The target is a YCII-related domain-containing protein.

Target sequence: MFVISLNYLVELERVDRAIPAHTAWLEENFADGVFLASGRKIPRTGGIILAAGVDRKELDRRLAADPFQTAGIAEYSVTEFEPSKFKTGLSLN

Starting nanobody sequence: QVQLVESGGALVQPGGSLRLSCAASGFLFSSHVTRWYRQAPGKEREWVAGMGSNPSATSYEDSVKGRFTISRDDARNTVYLQMNSLKPEDTAVYYCNVDLDRSYWGQGTQVTVSS

A model of the two together, with the target as the first chain:
């Protein structure tokens, strides 16, 4: 399982202009079952993505296709962890 | 306590070069995104360049691409902006910025490009 931390390199106005393309990329990876959750950081310095079901090489391939990466909007930091505790049937409303 | 101090601003002729410095205390640049902004007289502050915690992760505003380079010296906890081929429209106060628990800014350094 992976935690992906995005940190914006650019001003929020540039981020906002690219959000529709980034959202489309997110939706593809949610539909594939690879992304489990995503959201904005507080304060809004970037985003978080939770992913599973692939190895690191495949994750990196998917991240390279993010419009935020190809447009130079964000840098990515990836932490892999082995879950030892979790709430069954987690729902985030 | 978080502090950012810009320096290196000067009066230069068009086509000249300057290197700005931003020294930090209270946090490490190697752990955060750092940005340069500038504000010309009578204009809103505008983003110029950004660098991630990975120094290879850089991004630039279109009008400065190829002329400006952001870099970092982790041993000195200092970020730089190398400005080449300076133009009169680059005249501004330059600020470095980091977003931690809130947005932090230095006091700025004046760059004036005039013949």
């Amino acid at each position: 399982m992976f935690v992906i931390s995005l940190n914006y390199l650019v001003e929020l106005e540039r981020v906002d202009r690219a959000i529709p393309a980034h959202t489309a990329w997110l939706e593809e990876n949610f539909a594939d079952g690879v992304f489990l959750a995503s959201g904005r950081k507080i304060p809004r310095t970037g985003g978080i993505i939770l992913a599973a079901g692939v190895d690191r090489k495949e994750l990196d391939r998917r991240l390279a296709a993010d419009p935020f990466q190809t447009a130079g909007i964000a840098e990515y930091s990836v932490t892999e962890f082995e879950p030892s505790k979790f709430k069954t049937g987690l729902s985030l409303n | 306590q978080v502090q950012l101090v810009e320096s290196g601003g000067a009066l230069v002729q068009p086509g000249g070069s300057l290197r700005l410095s931003c020294a930090a205390s209270g946090f490490l640049f190697s752990s955060h995104v750092t940005r340069w902004y500038r504000q010309a007289p009578g204009k809103e502050r505008e983003w110029v360049a950004g660098m991630g915690s990975n120094p290879s992760a850089t991004s630039y505003e279109d009008s400065v691409k190829g002329r400006f380079t952001i870099s970092r010296d982790d041993a000195r906890n200092t970020v730089y902006l190398q400005m080449n081929s300076l133009k009169p429209e680059d005249t501004a106060v330059y600020y470095c910025n980091v977003d931690l628990d809130r947005s932090y800014w230095g006091q700025g350094t004046q760059v004036t490009v005039s013949s």

All complexes described here are computed models, so the binding outcomes are predictions rather than measurements.

## Variant 1: G50D

G50D puts aspartate in the binder's CDR2 (numbered sequentially along the chain), where glycine only grazes target L9. The modelled interface deteriorates sharply, and the starting sequence remains the working design. No reliable pose emerges, perhaps because there is little room for a charged side chain beside the hydrophobic leucine.

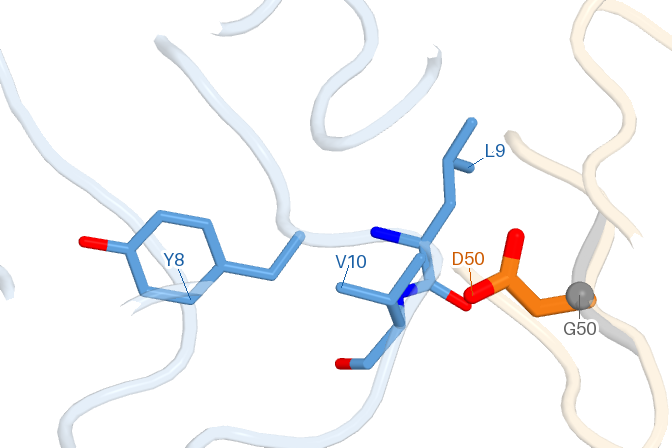
G50D laid onto the earlier pose near target Y8, L9 and V10, with the old side chain gray, the new one orange and target residues blue. Only one of the repeated predictions is pictured each time, with dashes for its possible hydrogen bonds; a bond that most other predictions lack is treated as absent in the text.

## Variant 2: H32Y and A57Y

H32Y changes a CDR1 residue with no stable target contact, while A57Y enlarges a CDR2 alanine that brushes target L9 and E75. The modelled interaction gets stronger, and both mutations enter the working design. Binder Y57 lies against target L9, E75 and Y76 and hydrogen bonds to the Y76 backbone. Binder Y32 still makes no lasting contact, so the ring at 57 is the likelier contributor, although the mutations are not separated.

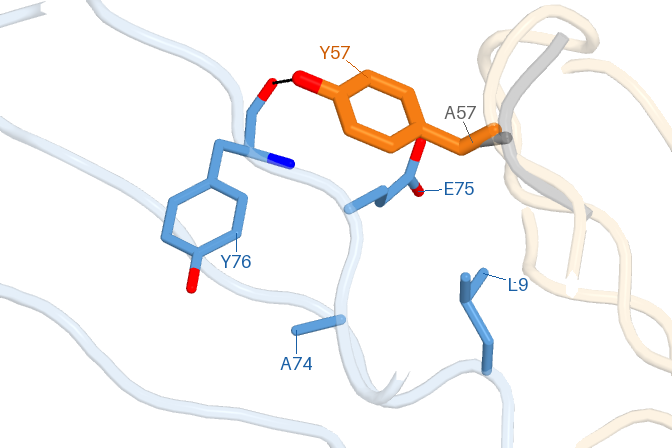
A57Y beside target L9, A74, E75 and Y76.

## Variant 3: T58R and L100D

T58R in CDR2 and L100D in CDR3 add charges where the binder lightly touches target L9 and P43, respectively. The modelled interaction gets much weaker, and neither is kept. The new arginine only grazes target L9, and the aspartate target L12. Binder R35 gains a hydrogen bond to the target L9 backbone, but binder V33 loses its packing against target N7 and Y8, suggesting a shift in how the nanobody sits.

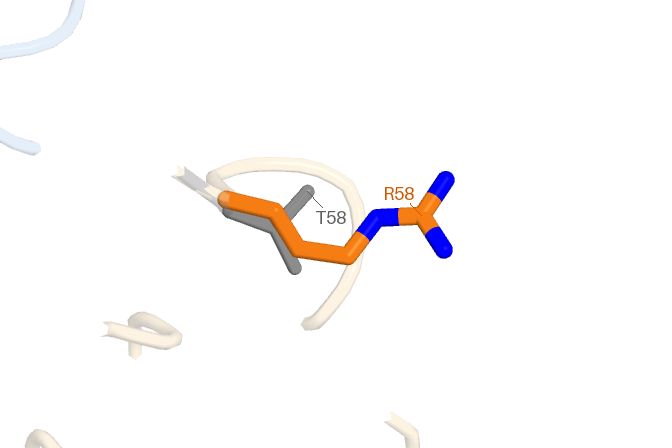
T58R, with no target residue close enough to be drawn.

## Variant 4: Y57R

Y57R replaces the tyrosine that rests on target L9, E75 and Y76 and bonds to the Y76 backbone. The modelled interface deteriorates greatly, so tyrosine stays. The variant has no dependable pose. A positive charge near target E75 might seem attractive, but flexible arginine probably cannot reproduce the ring's packing.

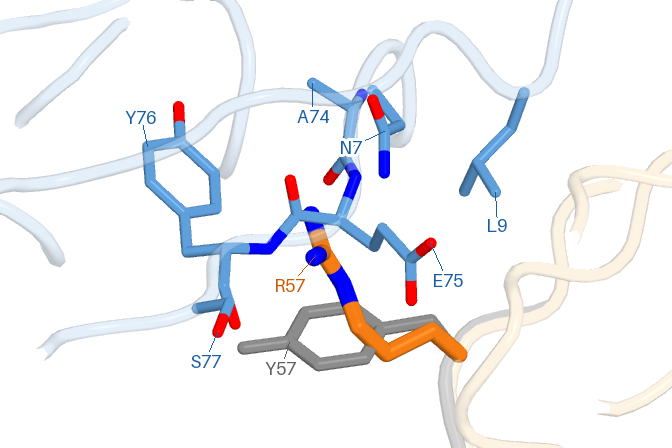
Y57R laid onto the earlier pose near target L9, E75 and Y76.

## Variant 5: Y57H and T58L

Y57H shrinks the ring covering target L9, E75 and Y76, and T58L replaces a threonine that skims L9. Together they weaken the modelled interaction and are dropped. Binder H57 packs and hydrogen bonds only with target E75, binder L58 has no stable contact, and binder V33 loses target N7. The smaller ring seems unable to span the same patch.

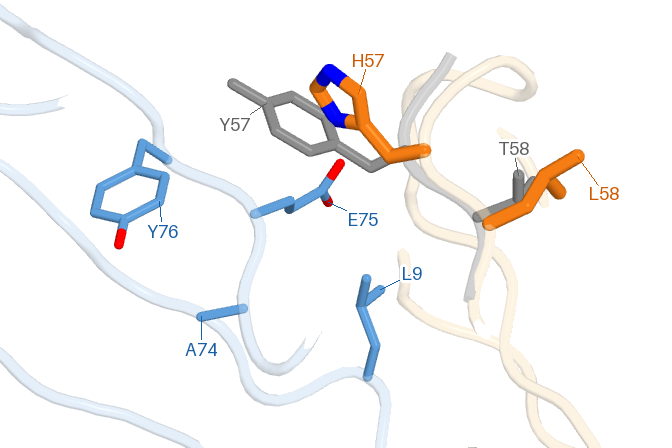
Y57H and T58L near target L9, E75 and Y76.

## Variant 6: S53P and Y57A

S53P replaces a CDR2 serine whose backbone and side chain both hydrogen bond to target E75, while Y57A removes the ring from target L9, E75 and Y76. The result is a far weaker modelled interaction, and the working design stands. No convincing pose forms. Proline lacks both a hydroxyl and a backbone NH, which may compound the loss of the ring.

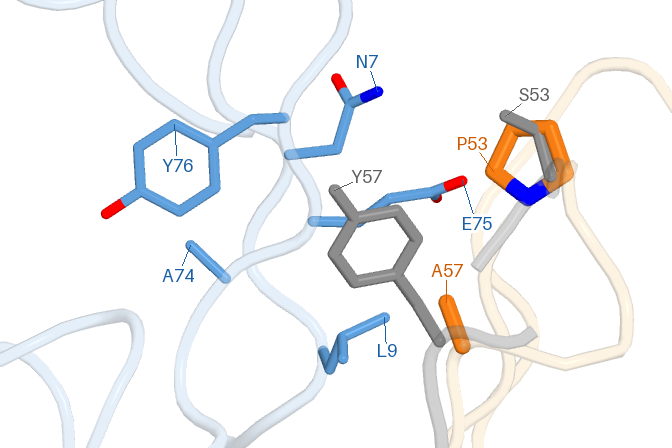
S53P and Y57A with target N7, L9, E75 and Y76.

## Variant 7: L100S

L100S puts a small polar residue in CDR3, where leucine just reaches target P43. The modelled interface deteriorates, so leucine is retained. The serine grazes target T45, and binder V33 no longer packs against target Y8. Position 100 may influence the binder's seating despite making little contact itself.

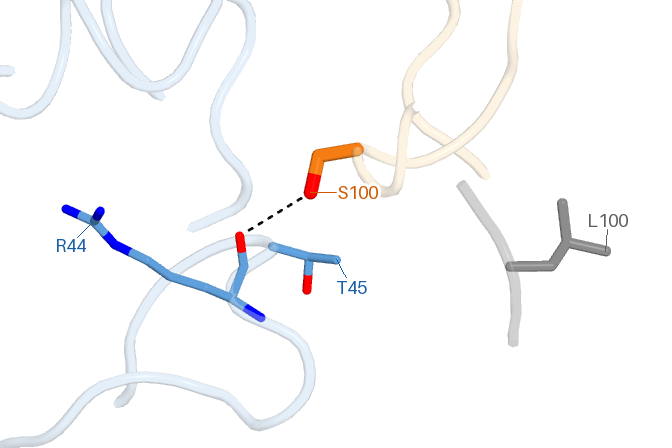
L100S near target R44 and T45, with the old binder laid onto the new pose.

## Variant 8: N54S and Y57S

N54S alters a CDR2 residue whose backbone bonds to target E75, and Y57S takes the ring off target L9, E75 and Y76. The modelled interaction gets weaker, and the pair is set aside. Binder S54 preserves the backbone bond, while binder S57 touches and hydrogen bonds to target E75 alone. That polar contact apparently does not make up for the lost packing.

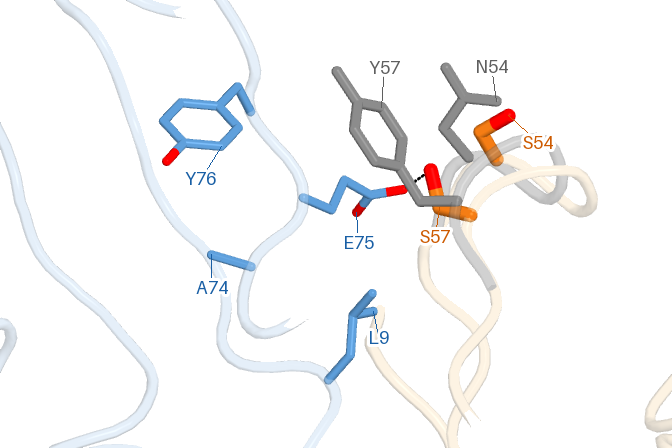
N54S and Y57S beside target L9, E75 and Y76.

## Variant 9: Y57G

Y57G removes the whole side chain that meets target L9, E75 and Y76. A large deterioration of the modelled interface follows, and tyrosine is kept. The binder cannot be placed reliably, plausibly because glycine both gives up the packing and loosens CDR2.

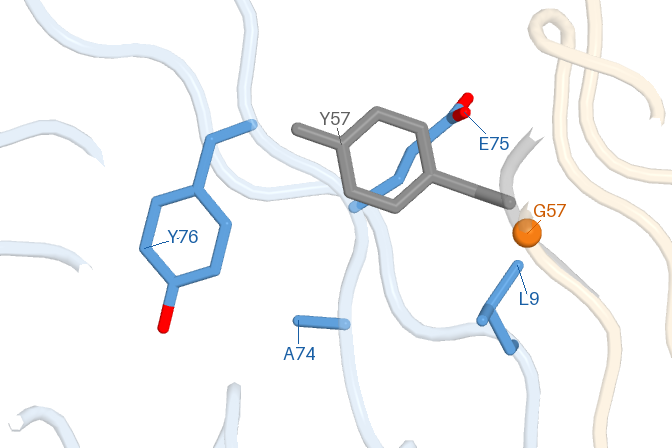
Y57G next to target L9, E75 and Y76.

## Variant 10: G52D and S53G

G52D adds an acid where CDR2 brushes target L9 and E75, and S53G removes a hydroxyl that bonds to E75. The modelled interaction weakens markedly, and neither mutation carries forward. There is no trustworthy pose. Repulsion from the target glutamate and the lost hydrogen bond are both possible causes.

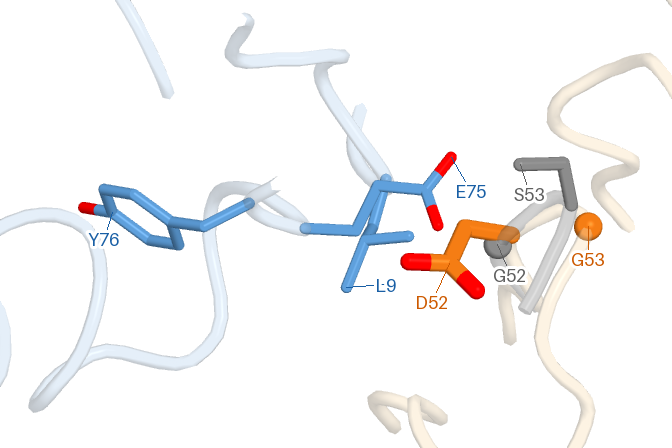
G52D and S53G laid onto the earlier pose near target L9, E75 and Y76.

## Variant 11: Y57H

Y57H, now on its own, replaces the tyrosine spanning target L9, E75 and Y76. The modelled interface deteriorates, leaving the working design unchanged. Histidine again packs and hydrogen bonds only with target E75. Binder D99 picks up target T45, while binder V33 loses target Y8. Histidine is thus unfavorable even without T58L, probably because it covers less surface.

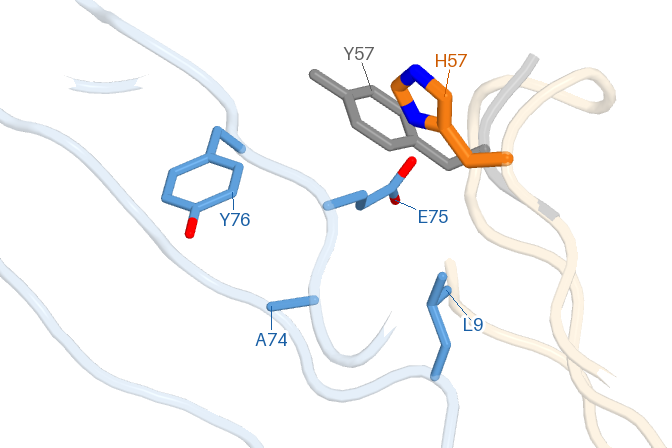
Y57H beside target L9, E75 and Y76.

## Variant 12: R35K

R35K exchanges a CDR1 arginine that hydrogen bonds to the target Y8 backbone and leans on target L9. The modelled interface improves, and lysine joins the working design. It packs against target L9 and V10 and bonds to the V10 backbone instead. The slimmer side chain may fit this stretch better while keeping the positive charge.

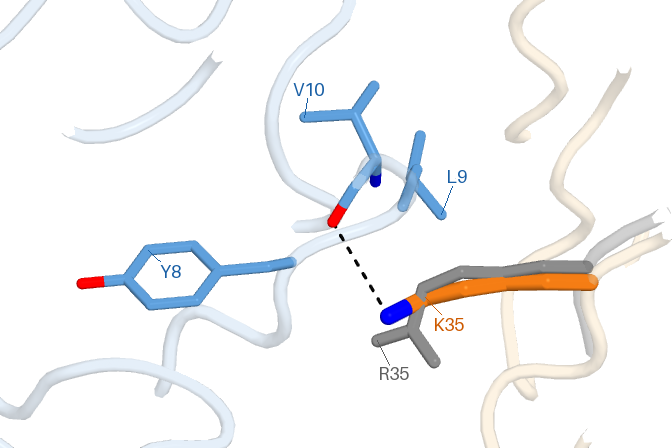
R35K alongside target Y8, L9 and V10.

## Variant 13: K35Y and Y57T

K35Y replaces the lysine on target L9 and V10, and Y57T shortens the side chain on target L9, E75 and Y76. With both, the modelled interaction is much weaker, so neither is adopted. Binder Y35 touches target L9 and bonds to the Y8 backbone but gives up V10, while binder T57 loses target Y76. Binder V33 also comes away from target N7 and Y8. Losses at several sites probably add up.

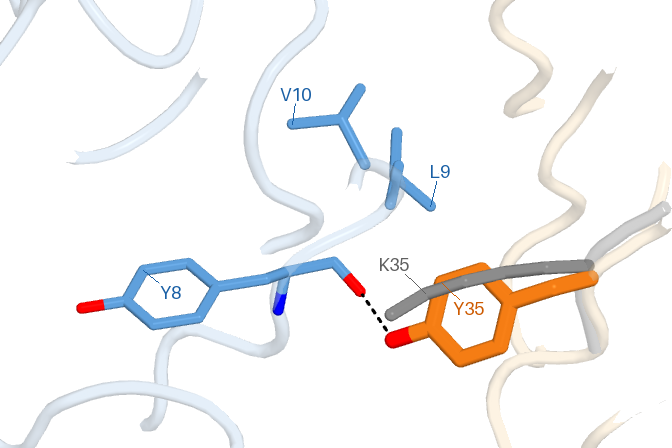
K35Y near target Y8, L9 and V10.

## Variant 14: Y57R and S59M

Y57R takes away the ring on target L9, E75 and Y76, and S59M replaces a CDR2 serine that touches target L9 and bonds to the G72 backbone. The modelled interface deteriorates severely, and both are discarded. The arginine hydrogen bonds to target Q69 and the A74 backbone, and the methionine rests on target V10 and G72. Binder K35 shifts from target V10 to Y8. Although binder V33 and W47 gain packing, both mutated residues leave target L9, which may outweigh the new contacts.

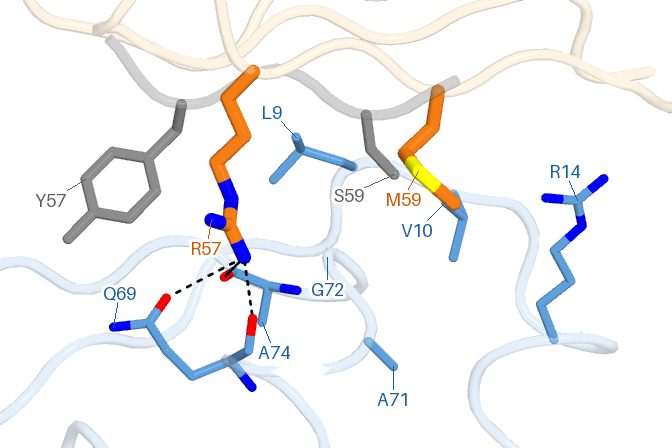
Y57R and S59M among target L9, V10, Q69, G72 and A74.

## Variant 15: V33M and N54H

V33M lengthens a CDR1 valine nestled against target N7, Y8 and L9, and N54H changes a residue whose backbone bonds to target E75. The modelled interaction gets far weaker, and the working design holds. No credible pose is found. Methionine may crowd a snug site, though the histidine could also be responsible.

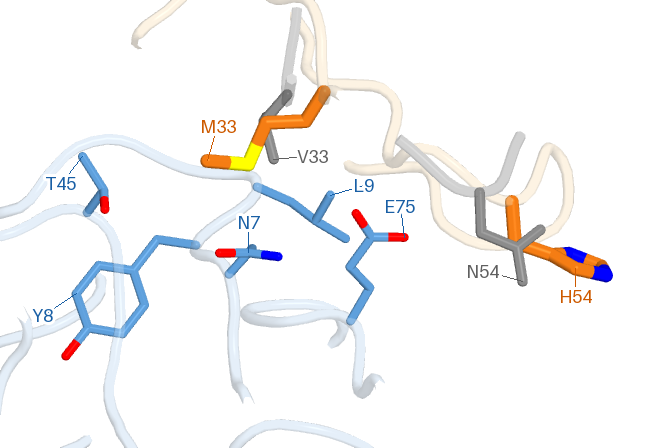
V33M and N54H with target N7, Y8, L9, T45 and E75.

## Variant 16: M51I and L100R

M51I in CDR2 and L100R in CDR3 change residues in glancing contact with target L9 and P43, respectively. The modelled interaction strengthens, and both are carried forward. The isoleucine still only skims target L9, and the arginine brushes target P43 and T45. Elsewhere, binder framework residue E61 gains a salt bridge with target R14. The local contacts do not explain the gain, which may be indirect and cannot be assigned to either mutation.

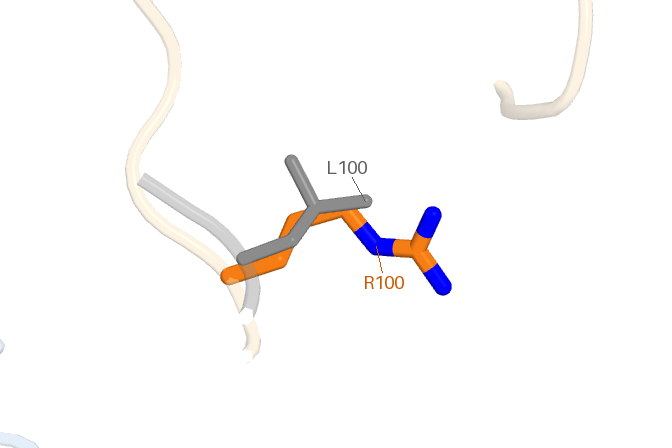
L100R, with no target residue near enough to be drawn.

## Variant 17: G50W and I51A

G50W and I51A enlarge one CDR2 residue and trim its neighbor, both of which lightly touch target L9. The modelled interface deteriorates heavily, and neither is kept. As with G50D, no reliable pose results, suggesting that position 50 has little room, although I51A may contribute.

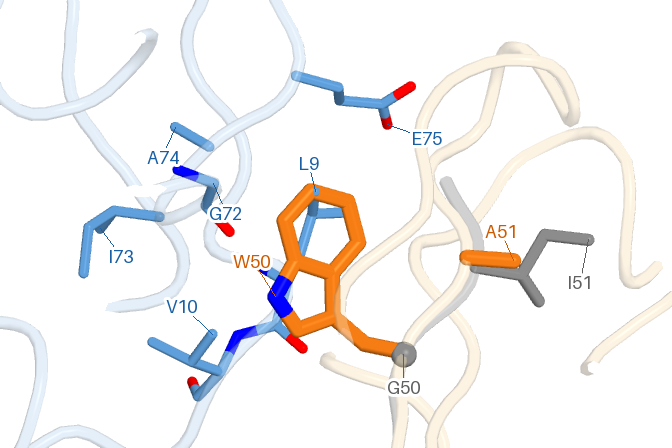
G50W and I51A laid onto the earlier pose near target L9, V10, G72 and E75.

## Variant 18: Y57P

Y57P replaces a tyrosine that, in the current working design, packs against target L9, E75 and Y76 without its earlier hydrogen bond. The modelled interaction becomes much weaker, so tyrosine remains. Proline keeps target L9 and E75 but misses Y76. Binder N54 loses its backbone bond to target E75, and binder V33 trades target Y8 for E75, hinting that proline distorts the loop.

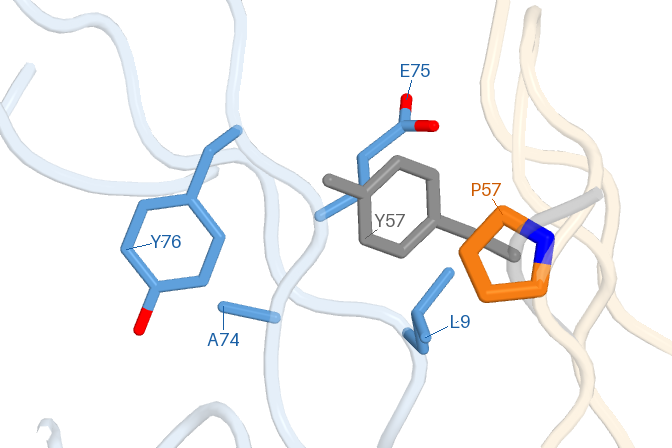
Y57P beside target L9, E75 and Y76.

## Variant 19: T58N and D101E

T58N in CDR2 and D101E in CDR3 alter residues that graze target L9 and P43, respectively. The modelled interface is essentially unchanged, and the working design stays as it is. Both light contacts persist, as might be expected of conservative mutations at the periphery.

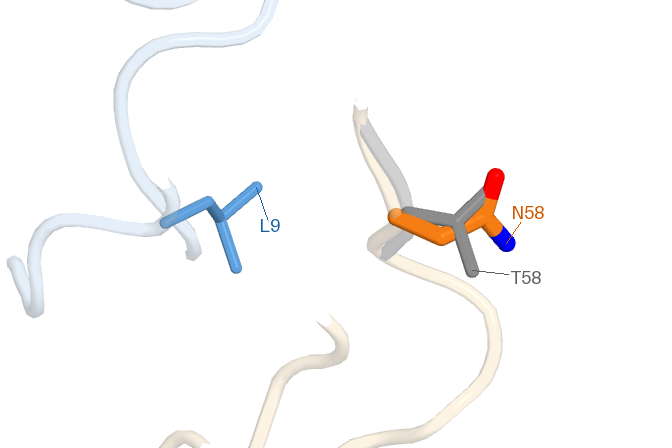
T58N near target L9.

## The resulting design and what the target wants

The best design overall is variant 16, carrying H32Y, R35K, M51I, A57Y and L100R. Its modelled interface is greatly improved over the start and is predicted with confidence.

Final sequence: QVQLVESGGALVQPGGSLRLSCAASGFLFSSYVTKWYRQAPGKEREWVAGIGSNPSYTSYEDSVKGRFTISRDDARNTVYLQMNSLKPEDTAVYYCNVDRDRSYWGQGTQVTVSS

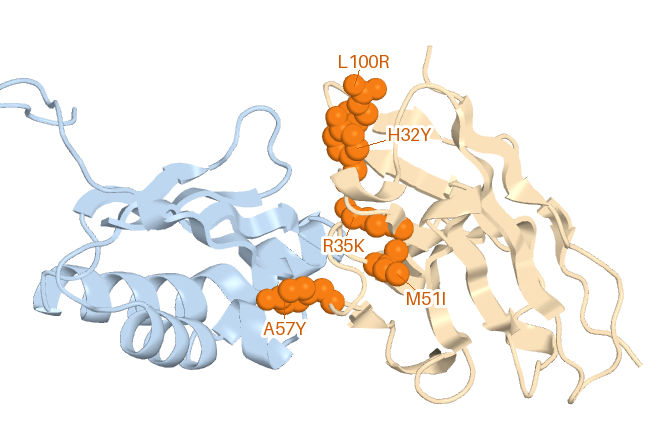
The whole final complex, with the target pale blue, the binder pale orange and side chains that differ from the start as orange spheres.

The predictions favor a binder that surrounds target L9 and hydrogen bonds to target E75. The clearest preference is for tyrosine at binder position 57, spanning target L9, E75 and Y76; every variant that replaces it fares worse. At binder position 35, lysine reaching the target V10 backbone is preferred to arginine.

The favored models also keep a compact V33 against target N7, Y8 and L9, a small polar S59 at the target G72 backbone, and bonds to target E75 from binder S53 and the N54 backbone. These positions are mutated only in paired variants, so their individual needs are less certain. In the binder framework, aromatic W47 covers target L9, V10, E11 and R14, and acidic E61 pairs with target R14, though neither is varied.

The predictions argue against charge or bulk at binder G50, acid at 52 combined with loss of the S53 hydroxyl, and glycine, proline or arginine at 57. Lightly contacting binder positions also deserve care: serine at 100 is unfavorable, as is aspartate there alongside T58R, whereas arginine together with I51 is favored.